# A nanobody against an ErfK/YbiS/YcfS/YnhG family protein

How do you grip a surface that is part oil and part charge? This site, on an ErfK/YbiS/YcfS/YnhG family protein from Catenulispora, set hydrophobic side chains and exposed strand backbone beside acidic and basic groups. Covering the first could pay, but burying a charge without a partner could be costly.

The target: MTGRVICIDMETRTLLWVVDGKPQYGMDVRFGDENNPTRKGKFDITLKMEHCISTIYHTSMPDAMFFSGGEAVHFSIDFATYGYAHHSHGCVNVRDRAAVAKLFADTKLGDGVVVY

The starting nanobody: QVQLQESGGGLVQAGSSLRLACAATGSISSFVLLGWYRQAPGKQRGMVAIILRRGVTDYADSVKGRFTISRDNAKNTVYLQMNSLKPEDTATYYCHAARLPRGGAVLPVEEYWGQGTQVTVSS

This is the structural model for those sequences.
């Protein structure tokens, strides 16, 4: 976790960007439901796609930062619109487009992701 | 306002152990990150260890395997167990806490710092 890590707290539904142990900023997130649970664990960003569309769910995934198979941190218009009344299909949704764009700009491949 | 107070510092011989404590005047369960930093004379303040709400930890490479951070939410206290101390560990140690207040699209981090406790390791 040294250096650069995205810390995702599933209880508070918040994401925290941490650099060299120093917290930088945070944002609201939401997760999958019991049918498509978001995986907990320690991961790395493996792929970044500014413009991504899920071929399975036919949904836009702006500023996608993939960390676990097909699971990514990305902007969700559904989360921006419906909040916590809906769930993702396992991805970590961000409801603030500008916040996720900032995170996308600040992160690099290999940066840590901890979901807990 | 949360206040943090460190204790447990002192002068010890190389190879010794010390346990630092950081007591908070409020609940620490709401903090997203708690940590210990240190600063030696002429050096920049650097991270030693951090701990997240549910016990996820990380350490500076120079202290891995020797130092352990822990938290006790019931006592509102954060600890740093320092084993196998070296002269290079000599520094002022500062307790640090951070939380995300409600509001805003980007949630600003609120940070709190203790006054510091001196650790001096003699050879």
């Amino acid at each position: 976790m040294t250096g650069r890590v995205i810390c995702i707290d599933m209880e508070t539904r918040t994401l925290l960007w941490v650099v060299d142990g120093k917290p930088q900023y945070g944002m609201d997130v939401r997760f999958g439901d019991e049918n498509n649970p978001t995986r907990k664990g320690k991961f790395d960003i493996t792929l970044k796609m500014e413009h991504c569309i899920s071929t399975i769910y036919h949904t836009s995934m702006p500023d996608a930062m993939f960390f676990s198979g097909g699971e990514a941190v990305h902007f969700s218009i559904d989360f921006a619109t419906y909040g916590y009344a809906h769930h993702s299909h396992g991805c970590v949704n961000v409801r603030d487009r500008a916040a996720v764009a900032k995170l996308f700009a600040d992160t690099k491949l290999g940066d840590g992701v901890v979901v807990y | 306002q949360v206040q943090l107070q460190e204790s447990g510092g002192g002068l010890v011989q190389a190879g010794s152990s010390l346990r630092l404590a950081c007591a908070a005047t409020g609940s620490i369960s709401s903090f997203v990150l708690l940590g210990w930093y240190r600063q030696a004379p002429g050096k920049q303040r650097g991270m030693v260890a951090i701990i997240l709400r549910r016990g996820v930890t990380d350490y500076a490479d120079s202290v891995k395997g020797r130092f352990t951070i822990s938290r006790d939410n019931a006592k509102n206290t954060v600890y740093l167990q320092m084993n196998s101390l070296k002269p290079e560990d000599t520094a002022t140690y500062y307790c640090h806490a951070a939380r995300l207040p409600r509001g805003g699209a980007v949630l600003p981090v609120e940070e709190y710092w203790g006054q510091g406790t001196q650790v001096t390791v003699s050879s």

All structures and outcomes here were computed, and none was measured. Residues were numbered sequentially along each chain, not by an antibody scheme.

At the start, the binder's CDR1 lay on target Leu16, Val18 and Pro23, CDR2 met target Asp9, Glu11 and Tyr116, and CDR3 ran along target Gln24 to Met27. A script changed the binder, and each variant was compared with its parent, the best design up to then.

## Arginine 54 to lysine, leucine 100 to tyrosine, leucine 107 to aspartate

These changes were predicted to diminish binding. In CDR2, Lys54 kept a salt bridge to target Glu11 but lost Asp9 and Tyr116. In CDR3, Tyr100 added hydrogen bonds to the target backbone, while Asp107 gave up leucine's backbone hydrogen bond to target Gly26 and its packing on Met27. A carboxylate plausibly suited that nonpolar spot poorly.

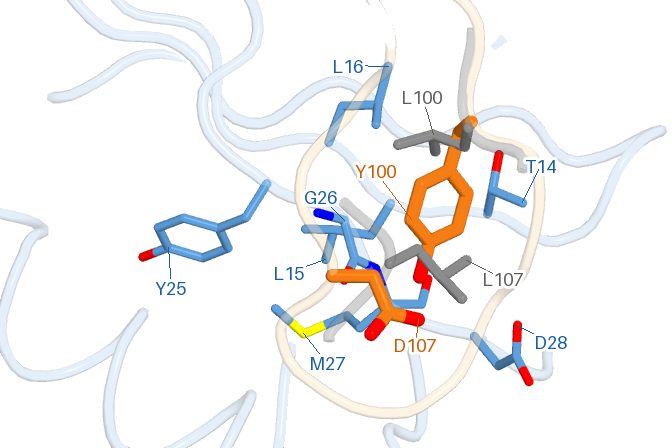
Leucine 100 to tyrosine and leucine 107 to aspartate near target Leu16, Gly26 and Met27, with old side chains gray, new ones orange and target residues blue. Dashes in these pictures mark polar contacts in a single prediction; the discussion ignores those that don't recur across predictions.

## Valine 106 to isoleucine, glutamate 111 to aspartate

The prediction for this CDR3 pair was a boost in binding. Ile106 lay on target Tyr25 and Ala99 as valine had, with one more carbon to bury. Glu111 had only grazed target Pro23, whereas Asp111 formed a salt bridge with target Lys22. Either could have helped, and both were carried forward.

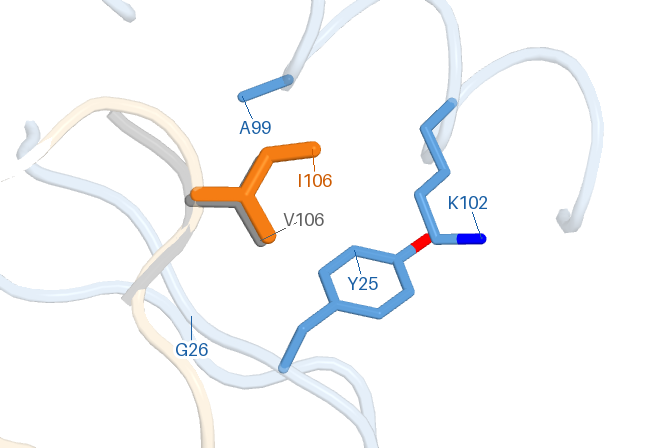
Valine 106 to isoleucine, beside target Tyr25, Ala99 and Lys102.

## Valine 32 to alanine, isoleucine 106 to valine

Trimming these side chains was predicted to diminish binding. In CDR1, Ala32 only brushed target Leu16, where valine had packed. Val106 kept isoleucine's partners, target Tyr25 and Ala99. Less buried hydrophobic surface was a possible cause, though neither change was tested alone.

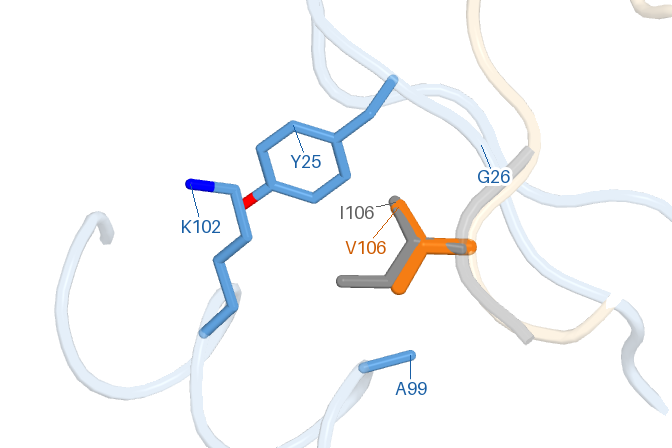
Isoleucine 106 to valine, beside target Tyr25 and Ala99.

## Arginine 54 to tyrosine, aspartate 58 to serine, leucine 107 to isoleucine

Here predicted binding diminished sharply. Tyr54 replaced salt bridges to target Asp9 and Glu11 with a hydrogen bond to Glu11. Ser58 added a hydrogen bond to the backbone of target Met1, and Ile107 kept leucine's contacts. Removing a positive charge beside two carboxylates seemed the likeliest cost.

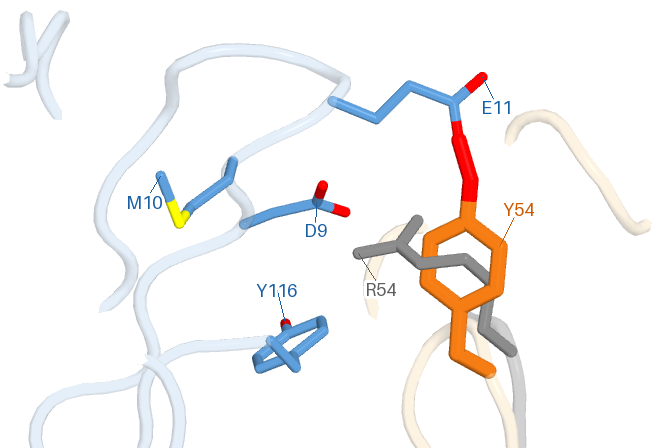
Arginine 54 to tyrosine, near target Asp9, Glu11 and Tyr116.

## Threonine 57 to glutamate, leucine 100 to proline

This variant was predicted to diminish binding greatly, and it yielded no reliable model of the complex. In the parent, Thr57 of CDR2 had skimmed target Lys42, while Leu100 covered target Thr14, Leu16 and Gly26. Proline, which restricts the backbone, might have distorted CDR3.

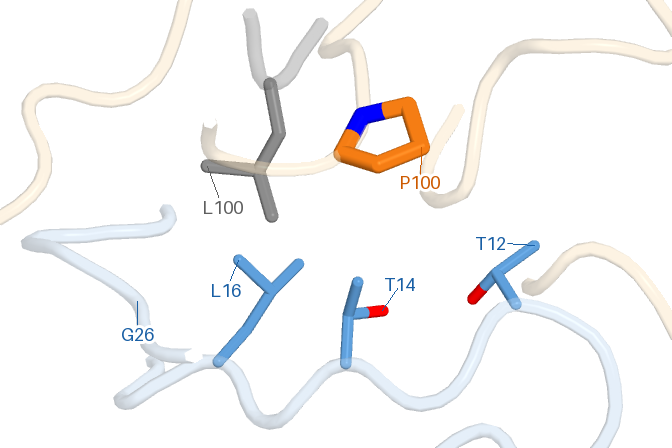
Leucine 100 to proline, with target Thr14, Leu16 and Gly26.

## Valine 32 to methionine, valine 109 to threonine

A steep drop in predicted binding followed. Met32 kept target Leu16 and reached Thr14 too. In CDR3, Val109 had spanned target Pro23, Gln24 and Tyr25, but threonine held only Pro23, adding a hydrogen bond to its backbone. That bond may have been poor compensation for the lost packing.

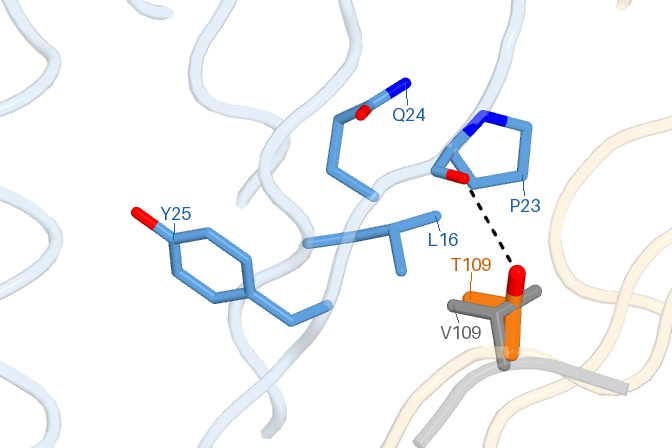
Valine 109 to threonine, against target Pro23, Gln24 and Tyr25.

## Aspartate 58 to glutamate, alanine 98 to threonine

Modest as they looked, these changes were predicted to diminish binding severely. Position 58 still touched target Met1, and position 98, in CDR3, still touched target Pro23. The binder's Arg102 came close to target Arg95, a possible repulsion, but the contacts offered no clear explanation.

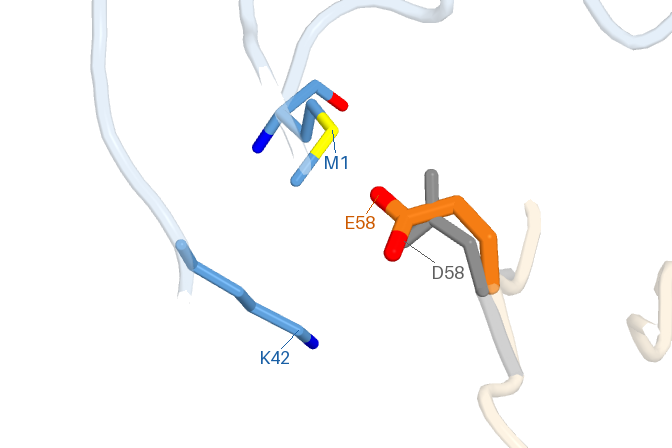
Aspartate 58 to glutamate, near target Met1 and Lys42.

## Valine 32 to arginine, arginine 54 to asparagine

Binding was predicted to diminish greatly. Arg32 gained a salt bridge to target Asp9 and hydrogen bonds to Cys7, Thr14 and Tyr116. Asn54 lost both of arginine's salt bridges and retained only packing on target Tyr116. Apparently a charge supplied from CDR1 could not stand in for one at position 54, or brought its own cost in bulk and desolvation.

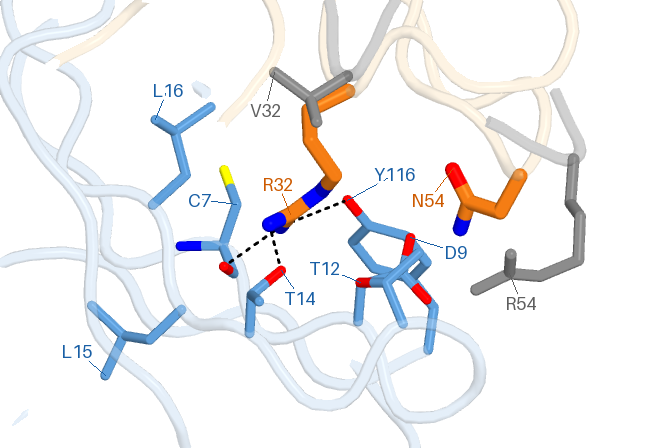
Valine 32 to arginine and arginine 54 to asparagine, around target Asp9, Thr14 and Tyr116.

## Leucine 52 to phenylalanine, leucine 107 to asparagine

Replacing these leucines was predicted to diminish binding heavily, and left no trustworthy pose. Leu52 of CDR2 had sat against target Cys7 and Tyr116, where a ring may have been too large. Leu107 had covered target Gly26 and Met27, a job for which a polar amide seemed ill suited.

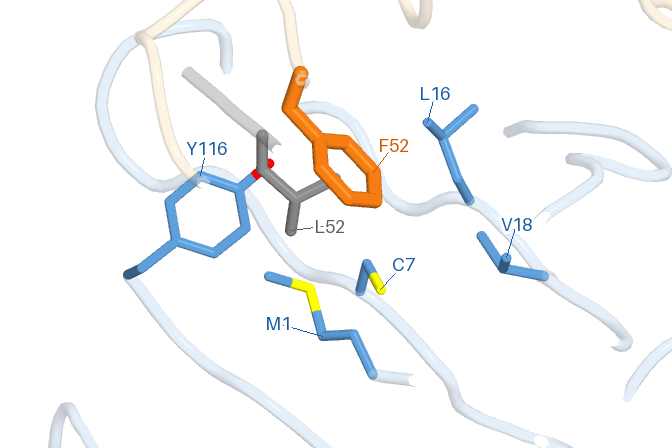
Leucine 52 to phenylalanine, among target Cys7, Leu16 and Tyr116.

## Alanine 98 to isoleucine, leucine 107 to asparagine

Predicted binding fell far below the parent's, again without a dependable structure. Ala98 had rested on target Pro23, perhaps with no room for a branched side chain. Asn107 was common to this variant and the previous one, which made it a suspect without isolating it.

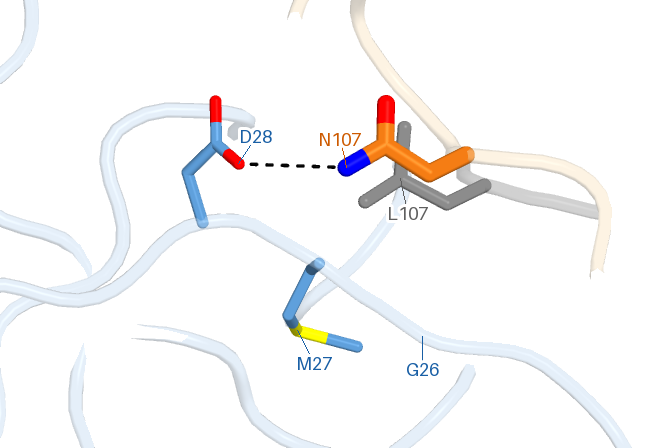
Leucine 107 to asparagine, beside target Gly26, Met27 and Asp28.

## Leucine 100 to phenylalanine, glycine 104 to aspartate

These CDR3 changes were predicted to diminish binding substantially. Phe100 kept target Leu16 and Gly26 but lost Thr14, and position 104 had no stable contact before or after. The binder's Leu107 also stopped packing on target Gly26 and Met27, suggesting that the ring, or the loss of a flexible glycine, had shifted the loop.

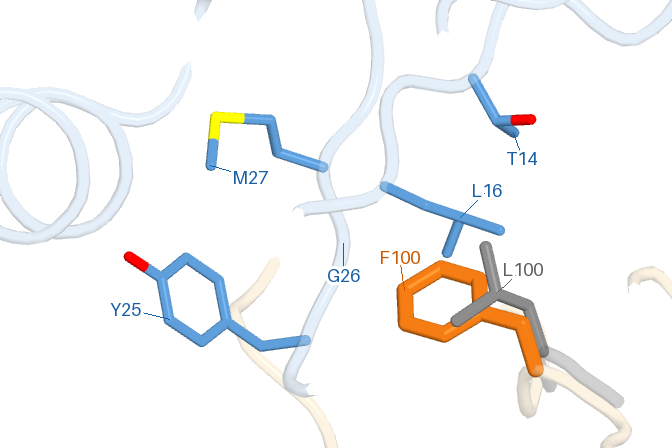
Leucine 100 to phenylalanine, near target Thr14, Leu16 and Gly26.

## Arginine 54 to lysine, alanine 105 to glycine

Together, these were predicted to boost binding. Lys54 held target Glu11 and Tyr116 while giving up Asp9, and the binder's Arg53 now bridged Glu11 as well as Asp9. Gly105 traded alanine's packing on target Asp96 for glancing contacts, perhaps letting CDR3 settle. Lys54 had also appeared in a losing variant, so its own contribution was unclear. This design became the parent.

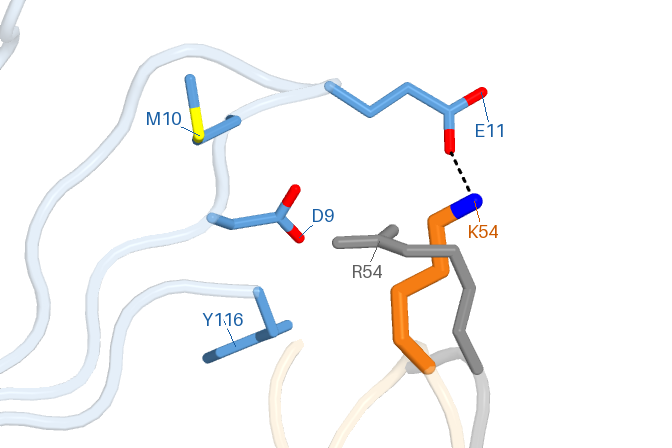
Arginine 54 to lysine, beside target Asp9, Glu11 and Tyr116.

## Aspartate 58 to glutamate, glycine 105 to valine

The models predicted greatly diminished binding. Glu58 left target Met1 for a salt bridge with Lys42, and Val105 packed on target Asp96, which glycine had only skirted. The new contacts did not explain the loss, although a branched residue could have strained the loop.

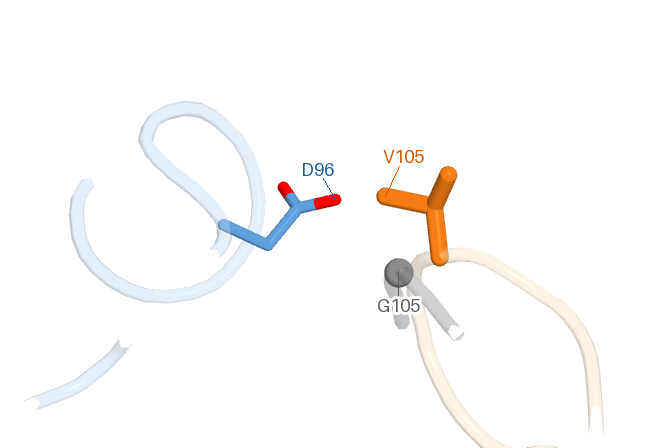
Glycine 105 to valine, next to target Asp96.

## Leucine 33 to glutamine, leucine 52 to alanine

This pair was predicted to diminish binding. In CDR1, Gln33 kept target Pro23 and hydrogen bonded to the backbone of Gly21, but lost Leu16 and Val18. Ala52 lost target Cys7 and scarcely reached Tyr116. Both changes probably left hydrophobic surface uncovered.

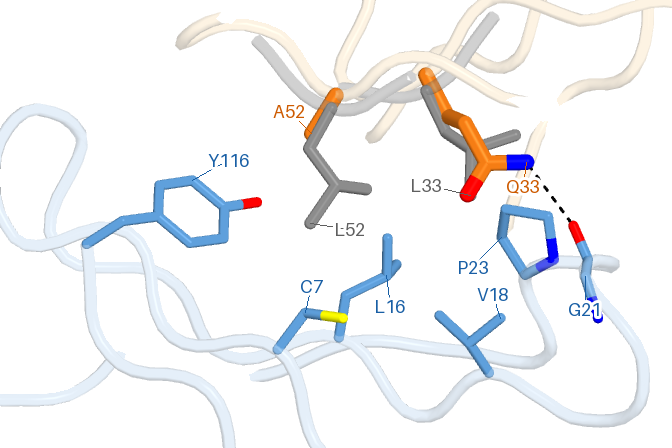
Leucine 33 to glutamine and leucine 52 to alanine, facing target Cys7, Leu16, Val18 and Tyr116.

## Valine 32 to alanine, glycine 104 to arginine, aspartate 111 to glutamate

A boost in binding was predicted for this trio. Ala32 loosened its contact with target Leu16, and Glu111 gave up the salt bridge to target Lys22. Where glycine had grazed target Asp28, Arg104 packed against target Arg95 despite their like charges. Elsewhere, the binder's Ile106 reached target Lys102, and its Ala98 regained target Pro23. Arginines can stack, but these contacts did not clearly account for the gain. All three changes were kept.

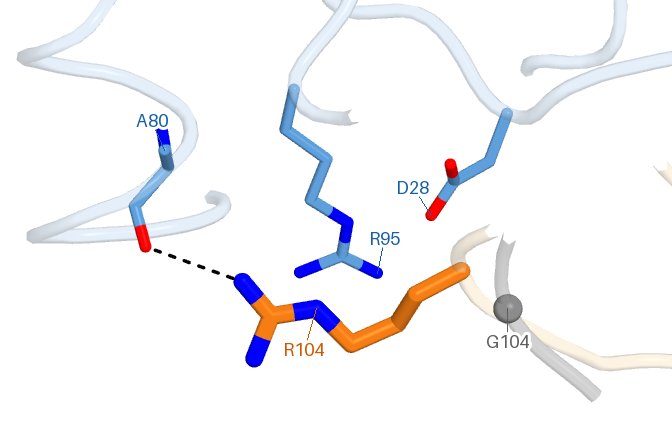
Glycine 104 to arginine, near target Asp28, Ala80 and Arg95.

## Arginine 53 to lysine, aspartate 58 to leucine

These changes were predicted to leave binding about the same. Lys53 lost arginine's salt bridges to target Asp9 and Glu11, and position 58 remained marginal, brushing target Val5 instead of Thr2. Those bridges may have mattered less than they appeared to, unless Leu58 offset their loss. The parent stayed.

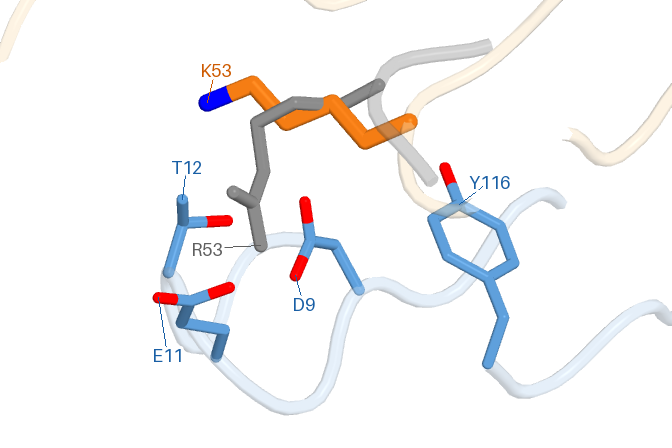
Arginine 53 to lysine, near target Asp9, Glu11 and Thr12.

## What this target wanted

The best design carried Ala32, Lys54, Arg104, Gly105 and Ile106. It had a confidently modelled interface and was predicted to bind far better than the start.

Its sequence: QVQLQESGGGLVQAGSSLRLACAATGSISSFALLGWYRQAPGKQRGMVAIILRKGVTDYADSVKGRFTISRDNAKNTVYLQMNSLKPEDTATYYCHAARLPRGRGILPVEEYWGQGTQVTVSS

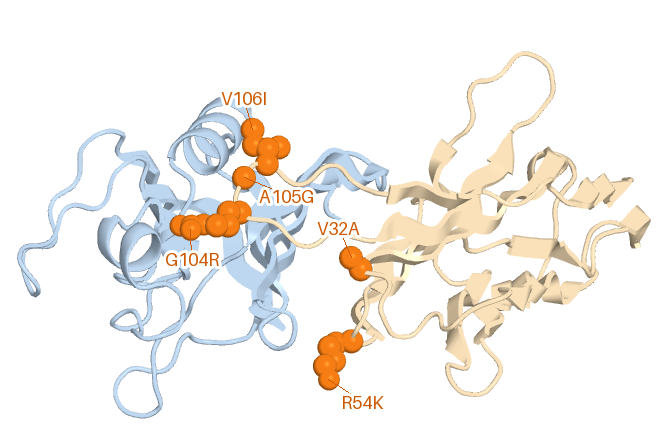
The final complex, with the target pale blue, the binder pale orange and side chains that differ from the start as orange spheres.

With no change tested alone, the lessons remained inferences. The predictions favored an aliphatic core on the binder: Leu33 on target Leu16, Val18 and Pro23; Leu52 on target Cys7 and Tyr116; Leu100 on target Thr14, Leu16 and Gly26; Ile106 on target Tyr25; and Val109 on target Pro23 to Tyr25. Leu107 added packing and a backbone hydrogen bond to target Gly26, and every variant that replaced it fared worse, even with isoleucine.

The predictions also favored a positive charge at binder position 54, facing target Glu11, and small residues at 32, 98 and 105. They disfavored variants with rings at 52 or 100, proline at 100, glutamate at 58, or polar replacements in the core, even when those brought new hydrogen bonds.